Client: The target is 17114_t:CDS:1, from Glomeromycetes.
Target sequence: MSVETSVSAPPPPISRYGNINSIKPIPIQRSGTLTIKELRPWIRGFDITCIILQHLSRRILKTQQEVELHSFLVADETAVCTLVIWENGQHYRGGDIIHITHGETRVHEGSLELTVNKNFGKIKIIDW
Starting nanobody, numbered sequentially like the target: QVQLQESGGGLVQAGGSLRLSCAASGTTSRIQDSGWYRQAPGKEREFVATILSGGITVYADSVKGRFTISRDNAKNTVYLQMNSLKPEDTAVYYCAVVARTNRIRIYWGQGTQVTVSS

Folding the sequences together gives this model.
Amino acid sequence: MSVETSVSAPPPPISRYGNINSIKPIPIQRSGTLTIKELRPWIRGFDITCIILQHLSRRILKTQQEVELHSFLVADETAVCTLVIWENGQHYRGGDIIHITHGETRVHEGSLELTVNKNFGKIKIIDW
Amino acid sequence: QVQLQESGGGLVQAGGSLRLSCAASGTTSRIQDSGWYRQAPGKEREFVATILSGGITVYADSVKGRFTISRDNAKNTVYLQMNSLKPEDTAVYYCAVVARTNRIRIYWGQGTQVTVSS
């Protein structure tokens, strides 16, 4: 039930919410073709087409096997965002137009990131 | 087809300014994004700036505050105003547009040389 009430108690520091705030929301299914402006945090199952503007970074996640993540600045006609992919980052260059199926979004360090479902997602460079 | 003609490049002293233009012509297209990339000798082509159809502008960090992209829709021309030029800005500058006709495609200009001397 709701407990939004008192003005006399200060809110706890953000660090006290760390464990609760670290719980990943259940992503909402959003089928169909989206533009970058339409992206919201924690949605999945959409298609999107964009151009890669530039490679932003390469980073290594600590796992049982090291996983190399590449991030890119991407754009469509509506907005820009960060795309993060975990395979074949060297394939993509500024100027490539890509089509993503089974796209997903997440929040990482306070920022929305576009990514691709590990099981069903695909990235295709449109060479037309 | 879309054809792009860049102009406005040249030799300039450090601290100077240049304005690049990119005029689009050719067959019917719906241009979504217009922008600039550059390539210096021995380096990969890199992003400089783009302007989206809604007017949102995006810049590479290396040029923010010094370069301004703008567009004249009536003339199908995009501009890059380059101020406070540095020797590291020396490159061939390419205009690029993304257009959605039957298919989404990117079109490239032939490039214009910008040389910034110390």
All the binding effects discussed here are predicted by computation; none has been measured.

Client: The starting design is the first reference. In CDR3, its I104 sits against T49 and I97 of the target. What does the substitution I104Y do?

Consultant: It is computed to be unfavorable, so the starting design remains the reference. Y104 still reaches the target's T49 and I97, so the contacts don't explain the loss. Tyrosine's extra bulk and polar hydroxyl may suit this spot less well than isoleucine.

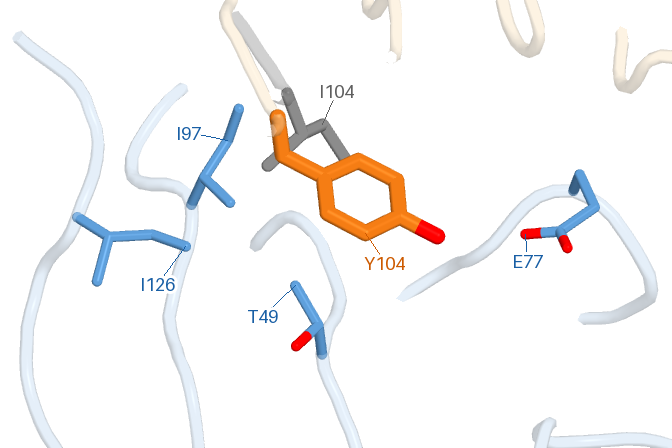
Close-up of I104Y with target residues T49, E77, I97 and I126; the old side chain is gray, the new one orange and the target blue. These views use one predicted model apiece and draw its polar contacts as dashes; only those that persist from model to model count as bonds in the text.

Client: The next mutant carries two substitutions in CDR2, S53V and V58A. S53 hydrogen-bonds to the backbone of the target's E77, while V58 only grazes L53, L73 and V80. How does the pair fare?

Consultant: The modelled interaction gets much weaker, and the reference stays. No reliable placement of the mutant on the target emerges, so there are no new contacts to read. Valine cannot replace serine's hydrogen bond, and alanine offers less hydrophobic surface than valine. Either change could contribute, and this mutant cannot separate them.

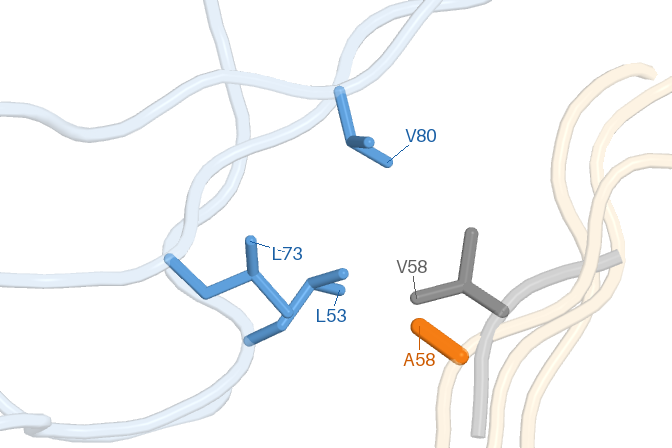
Close-up of V58A with target residues L53, L73 and V80.

Client: L52, also in CDR2, rests on the target's A79. What happens with L52Y?

Consultant: This single substitution is predicted to weaken binding severely, so L52 is kept. The model finds no dependable pose for the mutant. A plausible reason is size: the larger, more polar tyrosine may not fit where leucine meets a small alanine.

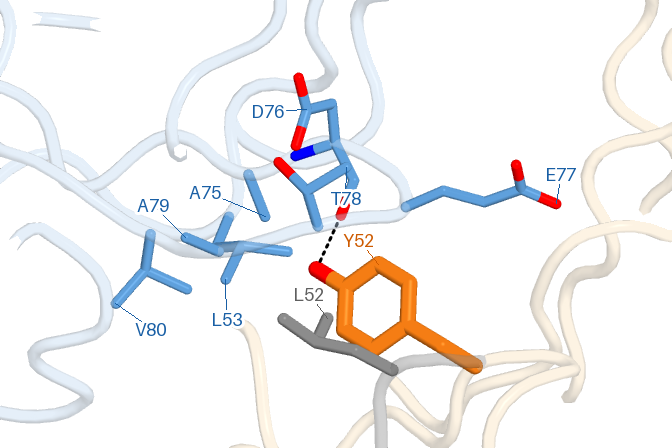
Close-up of L52Y with target residues L53, A75, D76, E77, T78, A79 and V80.

Client: Now a double mutant, V58M with I106L. V58 has its light contacts with the target's L53, L73 and V80, and I106, in CDR3, lies against G95 and I97.

Consultant: Together they are computed to be highly unfavorable, and neither is adopted. Again the modelled complex is too uncertain to yield contacts. Both new side chains are hydrophobic, like the old ones, so lost greasiness is not an obvious cause; a change of shape may be. The pair alone doesn't show which substitution matters more.

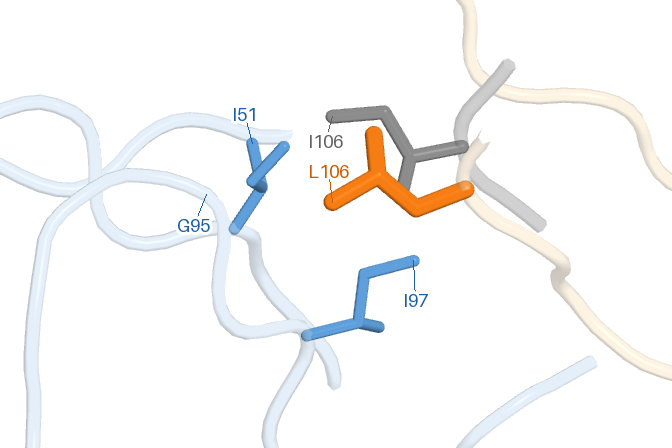
Close-up of I106L with target residues I51, G95 and I97.

Client: Back to position 53, where the serine hydrogen-bonds to the backbone of the target's E77. What does S53R do by itself?

Consultant: It is predicted to strengthen binding, and S53R is carried forward into a new reference. R53 lies along the target's E77 and forms a salt bridge with it. Opposite charges attract, which probably more than repays the serine's lost hydrogen bond.

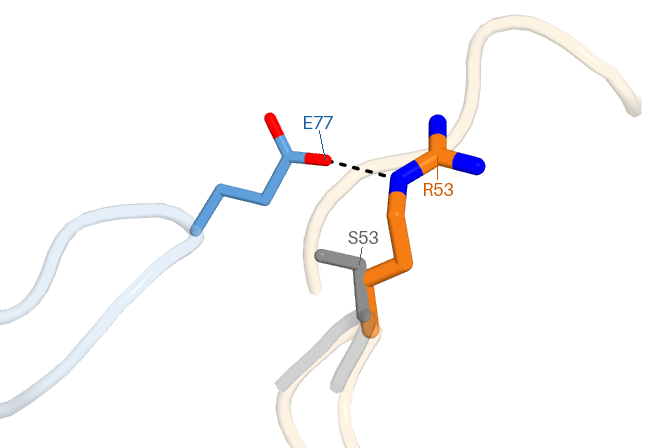
Close-up of S53R with target residue E77.

Client: With R53 in the reference, V58 touches the target's L53 and V80. How does V58F compare?

Consultant: Far worse: the modelled interaction gets much weaker, and V58 stays. No trustworthy pose is found for the mutant. Phenylalanine is hydrophobic too, so its greater bulk is the likelier problem, though without a pose that remains a guess.

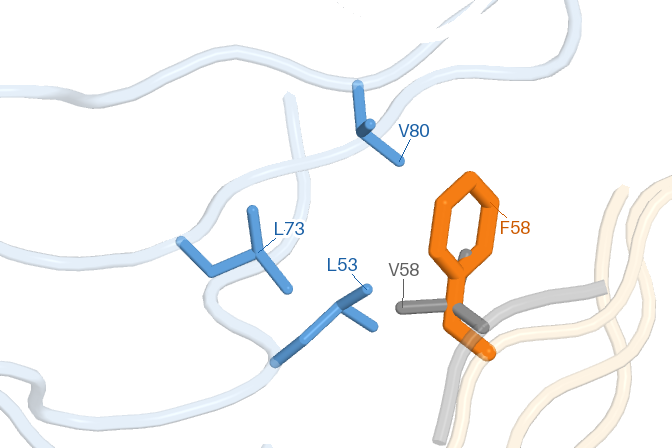
Close-up of V58F with target residues L53, L73 and V80.

Client: What about I106L on its own? I106 still sits on the target's G95 and I97.

Consultant: Alone, it is computed to be unfavorable, though less drastically than when it came with V58M. The reference is unchanged. L106 keeps G95 and I97 and even adds the target's I51, so lost contact is not the explanation. Leucine branches at a different point from isoleucine, and that difference in shape may matter here.

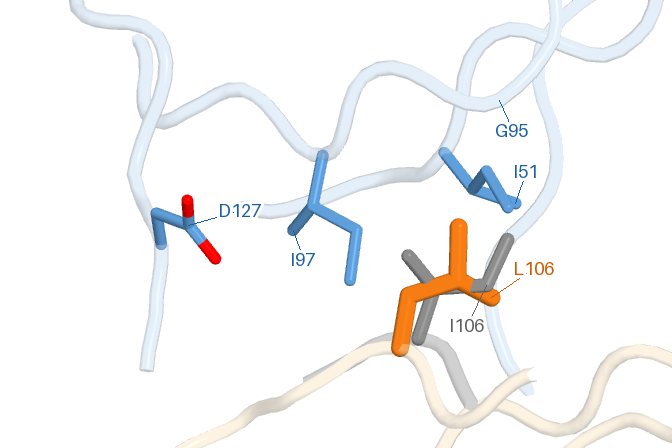
Close-up of I106L with target residues I51, G95, I97 and D127.

Client: The same isoleucine, with the same two target neighbors, becomes tryptophan in the next mutant, I106W.

Consultant: This one is predicted to weaken binding by a large margin, and I106 is retained. W106 touches the target's I51, G95 and I97, and its side chain hydrogen-bonds to the backbone of G95. Meanwhile, the binder's I104 loses its contact with T49. The bulky ring system may gain local contacts at its neighbors' expense.

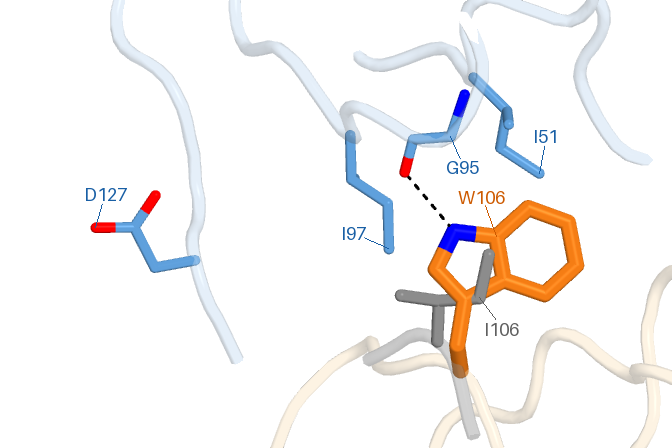
Close-up of I106W with target residues I51, G95, I97 and D127.

Client: Next is D33L, in CDR1. D33 lies at the edge of the target's I51, A75, D76 and E77, with only slight contact.

Consultant: The modelled interaction gets stronger, so D33L joins S53R in the reference. L33 settles against the target's I51 and D76. The substitution removes a negative charge from beside two acidic target residues and offers I51 a hydrophobic partner, either of which could help. Elsewhere, Y37 gains a side-chain hydrogen bond to the backbone of L53 but loses its packing on G95, and V58 lets go of L53.

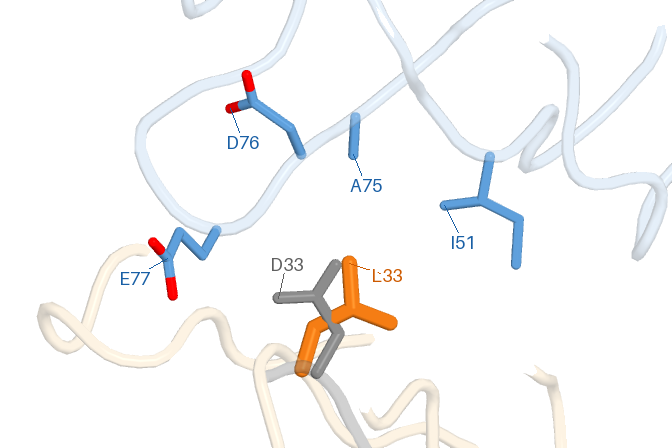
Close-up of D33L with target residues I51, A75, D76 and E77.

Client: In this new reference I106 still covers the target's G95 and I97. Does I106E change the picture?

Consultant: It is computed to be unfavorable, and the reference holds. E106 stays near G95 and I97, but a charged side chain is a poor match for hydrophobic I97. The binder's Q32 gains a hydrogen bond to the target's E77, while Y37 loses its hydrogen bonds to the backbones of L53 and G95.

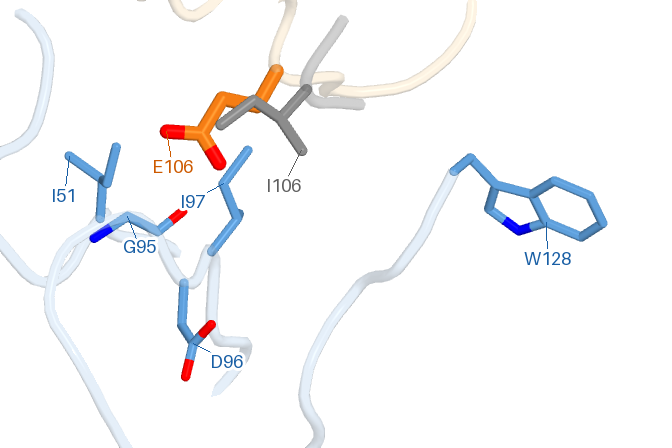
Close-up of I106E with target residues I51, G95, D96, I97 and W128.

Client: Another pair: Q32N in CDR1 and T50N in CDR2. Q32 leans on the target's E77, and T50 on L53.

Consultant: The pair is predicted to weaken binding greatly, and both original residues remain. N32 has no lasting contact with the target, N50 has only a faint one with L53, and the whole pose shifts. Y37 also loses its hydrogen bonds to the backbones of L53 and G95. Asparagine is shorter than glutamine and more polar than threonine, which may explain the lost contacts, but the two effects can't be separated.

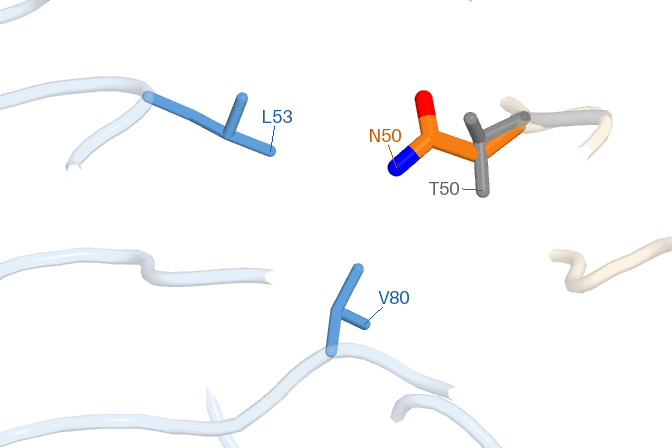
Close-up of T50N with target residues L53 and V80, the old binder laid onto the new pose.

Client: T50 also appears alone, as T50L. Its partner is still the target's L53. Does a more hydrophobic residue suit it?

Consultant: Apparently not: the modelled interaction gets far weaker, and T50 stays. L50 keeps its contact with L53, but the pose shifts again. Y37 now packs on L53 while losing its hydrogen bond to the backbone of G95, and R103 gains a salt bridge with the target's D127. These gains don't account for the poor result; leucine's extra bulk may be what disturbs the fit.

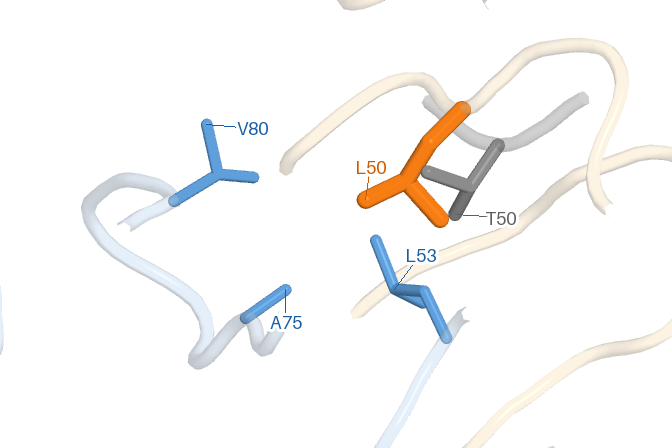
Close-up of T50L with target residues L53, A75 and V80.

Client: Then L52I together with R105N. In the current reference L52 covers the target's E77 and A79, while R105, in CDR3, makes only slight contact with I97.

Consultant: The double mutant is computed to be unfavorable, so neither change is kept. I52 holds on to E77 and A79, N105 meets W128, and R103 reaches W128 as well. However, R53 loses its packing and salt bridge with the target's E77. That lost charge pairing is a likely cost, but it can't be assigned to one substitution.

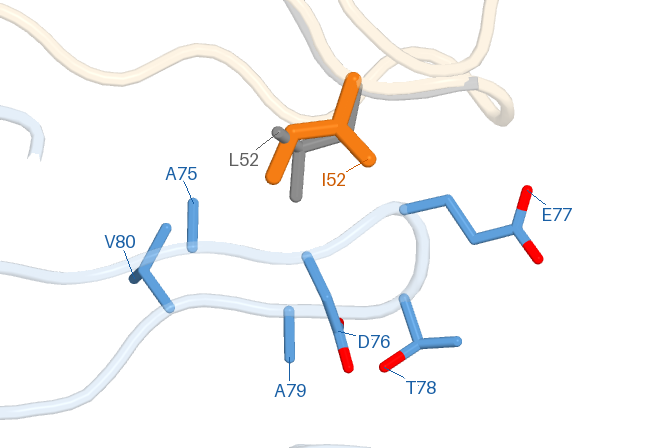
Close-up of L52I with target residues A75, D76, E77, T78, A79 and V80.

Client: Two CDR3 substitutions come next, T101I and I104T. T101 has no steady contact with the target; I104 touches T49, I97 and I126.

Consultant: The pair is predicted to strengthen binding, and both substitutions enter the reference. I101 still has no steady target contact. T104 keeps T49 and I97 but gives up I126. Elsewhere, L33 reaches A75 and I106 reaches D127. The smaller, more polar threonine may sit more easily beside T49, yet the credit can't be divided between the two changes.

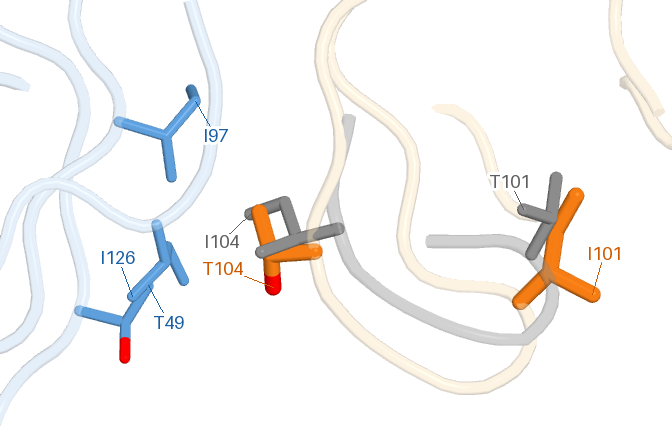
Close-up of I104T and T101I with target residues T49, I97 and I126.

Client: With those in place, what do T50D and L52I do together? T50 rests on the target's L53, and L52 on E77 and A79.

Consultant: They are computed to be strongly unfavorable, and the reference stands. The model gives no reliable arrangement. Aspartate places a negative charge where threonine met hydrophobic L53, a probable mismatch, though L52I may also contribute.

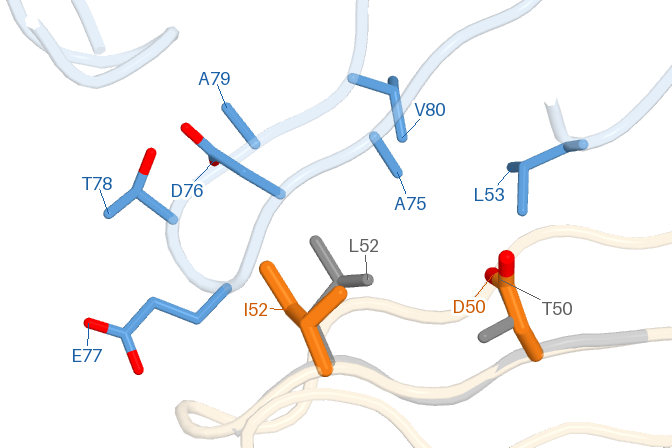
Close-up of L52I and T50D with target residues L53, A75, D76, E77, T78, A79 and V80, the variant laid onto the earlier design's pose.

Client: And L52S alone, with the leucine again covering the target's E77 and A79?

Consultant: The modelled interaction gets much weaker, so L52 is kept. No dependable pose remains to examine. Serine is smaller and polar, and probably can't supply the hydrophobic contact that leucine gives A79.

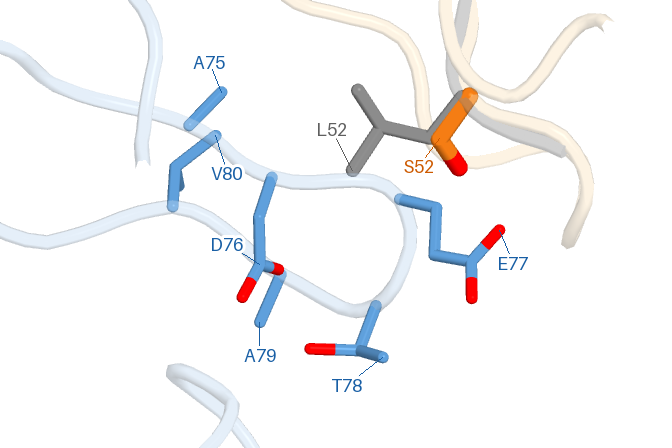
Close-up of L52S with target residues A75, D76, E77, T78, A79 and V80, the variant laid onto the earlier design's pose.

Client: The next mutant combines L52M and R105I. L52 has the same neighbors, while R105 now packs on the target's D127 and forms a salt bridge with it.

Consultant: This pair is predicted to weaken binding heavily, and it is not adopted. M52 keeps E77 and A79 and adds V80, but I105 only brushes I97, so the salt bridge to D127 is gone. R53 loses its own salt bridge to E77, I106 leaves G95, and R45 comes close to the target's R93, a like charge. Y37 regains contact with G95. Losing two charge pairings is a reasonable explanation, though the substitutions aren't separated.

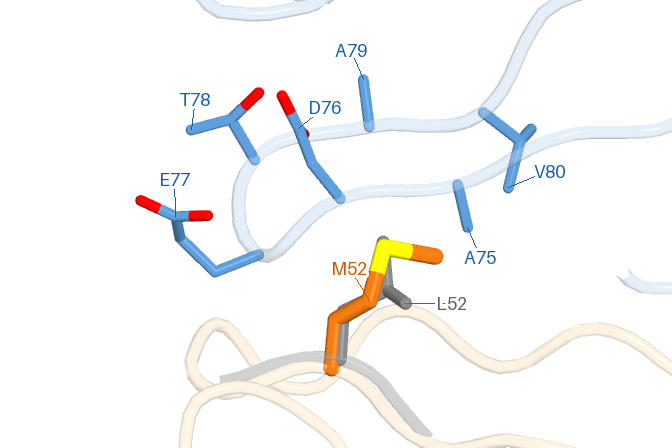
Close-up of L52M with target residues A75, D76, E77, T78, A79 and V80.

Client: Which design ends up as the best?

Consultant: The last reference, which carries D33L, S53R, T101I and I104T. It is predicted to bind far more strongly than the starting design.
Final design: QVQLQESGGGLVQAGGSLRLSCAASGTTSRIQLSGWYRQAPGKEREFVATILRGGITVYADSVKGRFTISRDNAKNTVYLQMNSLKPEDTAVYYCAVVARINRTRIYWGQGTQVTVSS

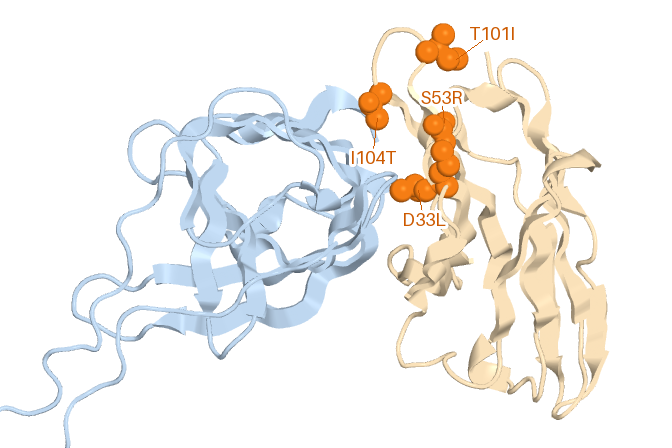
The whole final complex, with the target pale blue, the binder pale orange and the side chains that differ from the start shown as orange spheres.

Client: What, then, does this target want from a binder?

Consultant: The predictions favor hydrophobic side chains facing the target's strands, with positive charge facing its acidic residues. At 33, leucine beside I51 and A75 is favored over aspartate, which sits near D76 and E77. At 53, arginine pairs with E77. At 105, arginine pairs with D127 in the final model; both mutants that lose it do worse, but each also changes L52.

Position 106 favors isoleucine over leucine, tryptophan and glutamate, each tested alone. Position 52 favors leucine: tyrosine and serine fail alone, while isoleucine and methionine fail only in company. Threonine is best kept at 50, where leucine alone is costly and asparagine and aspartate do badly in pairs. Valine is best kept at 58, where phenylalanine alone is costly and alanine and methionine appear only in failed pairs. At 104, threonine is favored alongside T101I, and tyrosine is not favored.

What to avoid, then, is extra bulk at 50, 52, 58 and 106, negative charge at 33 or 106, and any change that costs R53 its hold on E77. Added contacts alone are a poor guide: several mutants gain some and are still predicted to bind less well.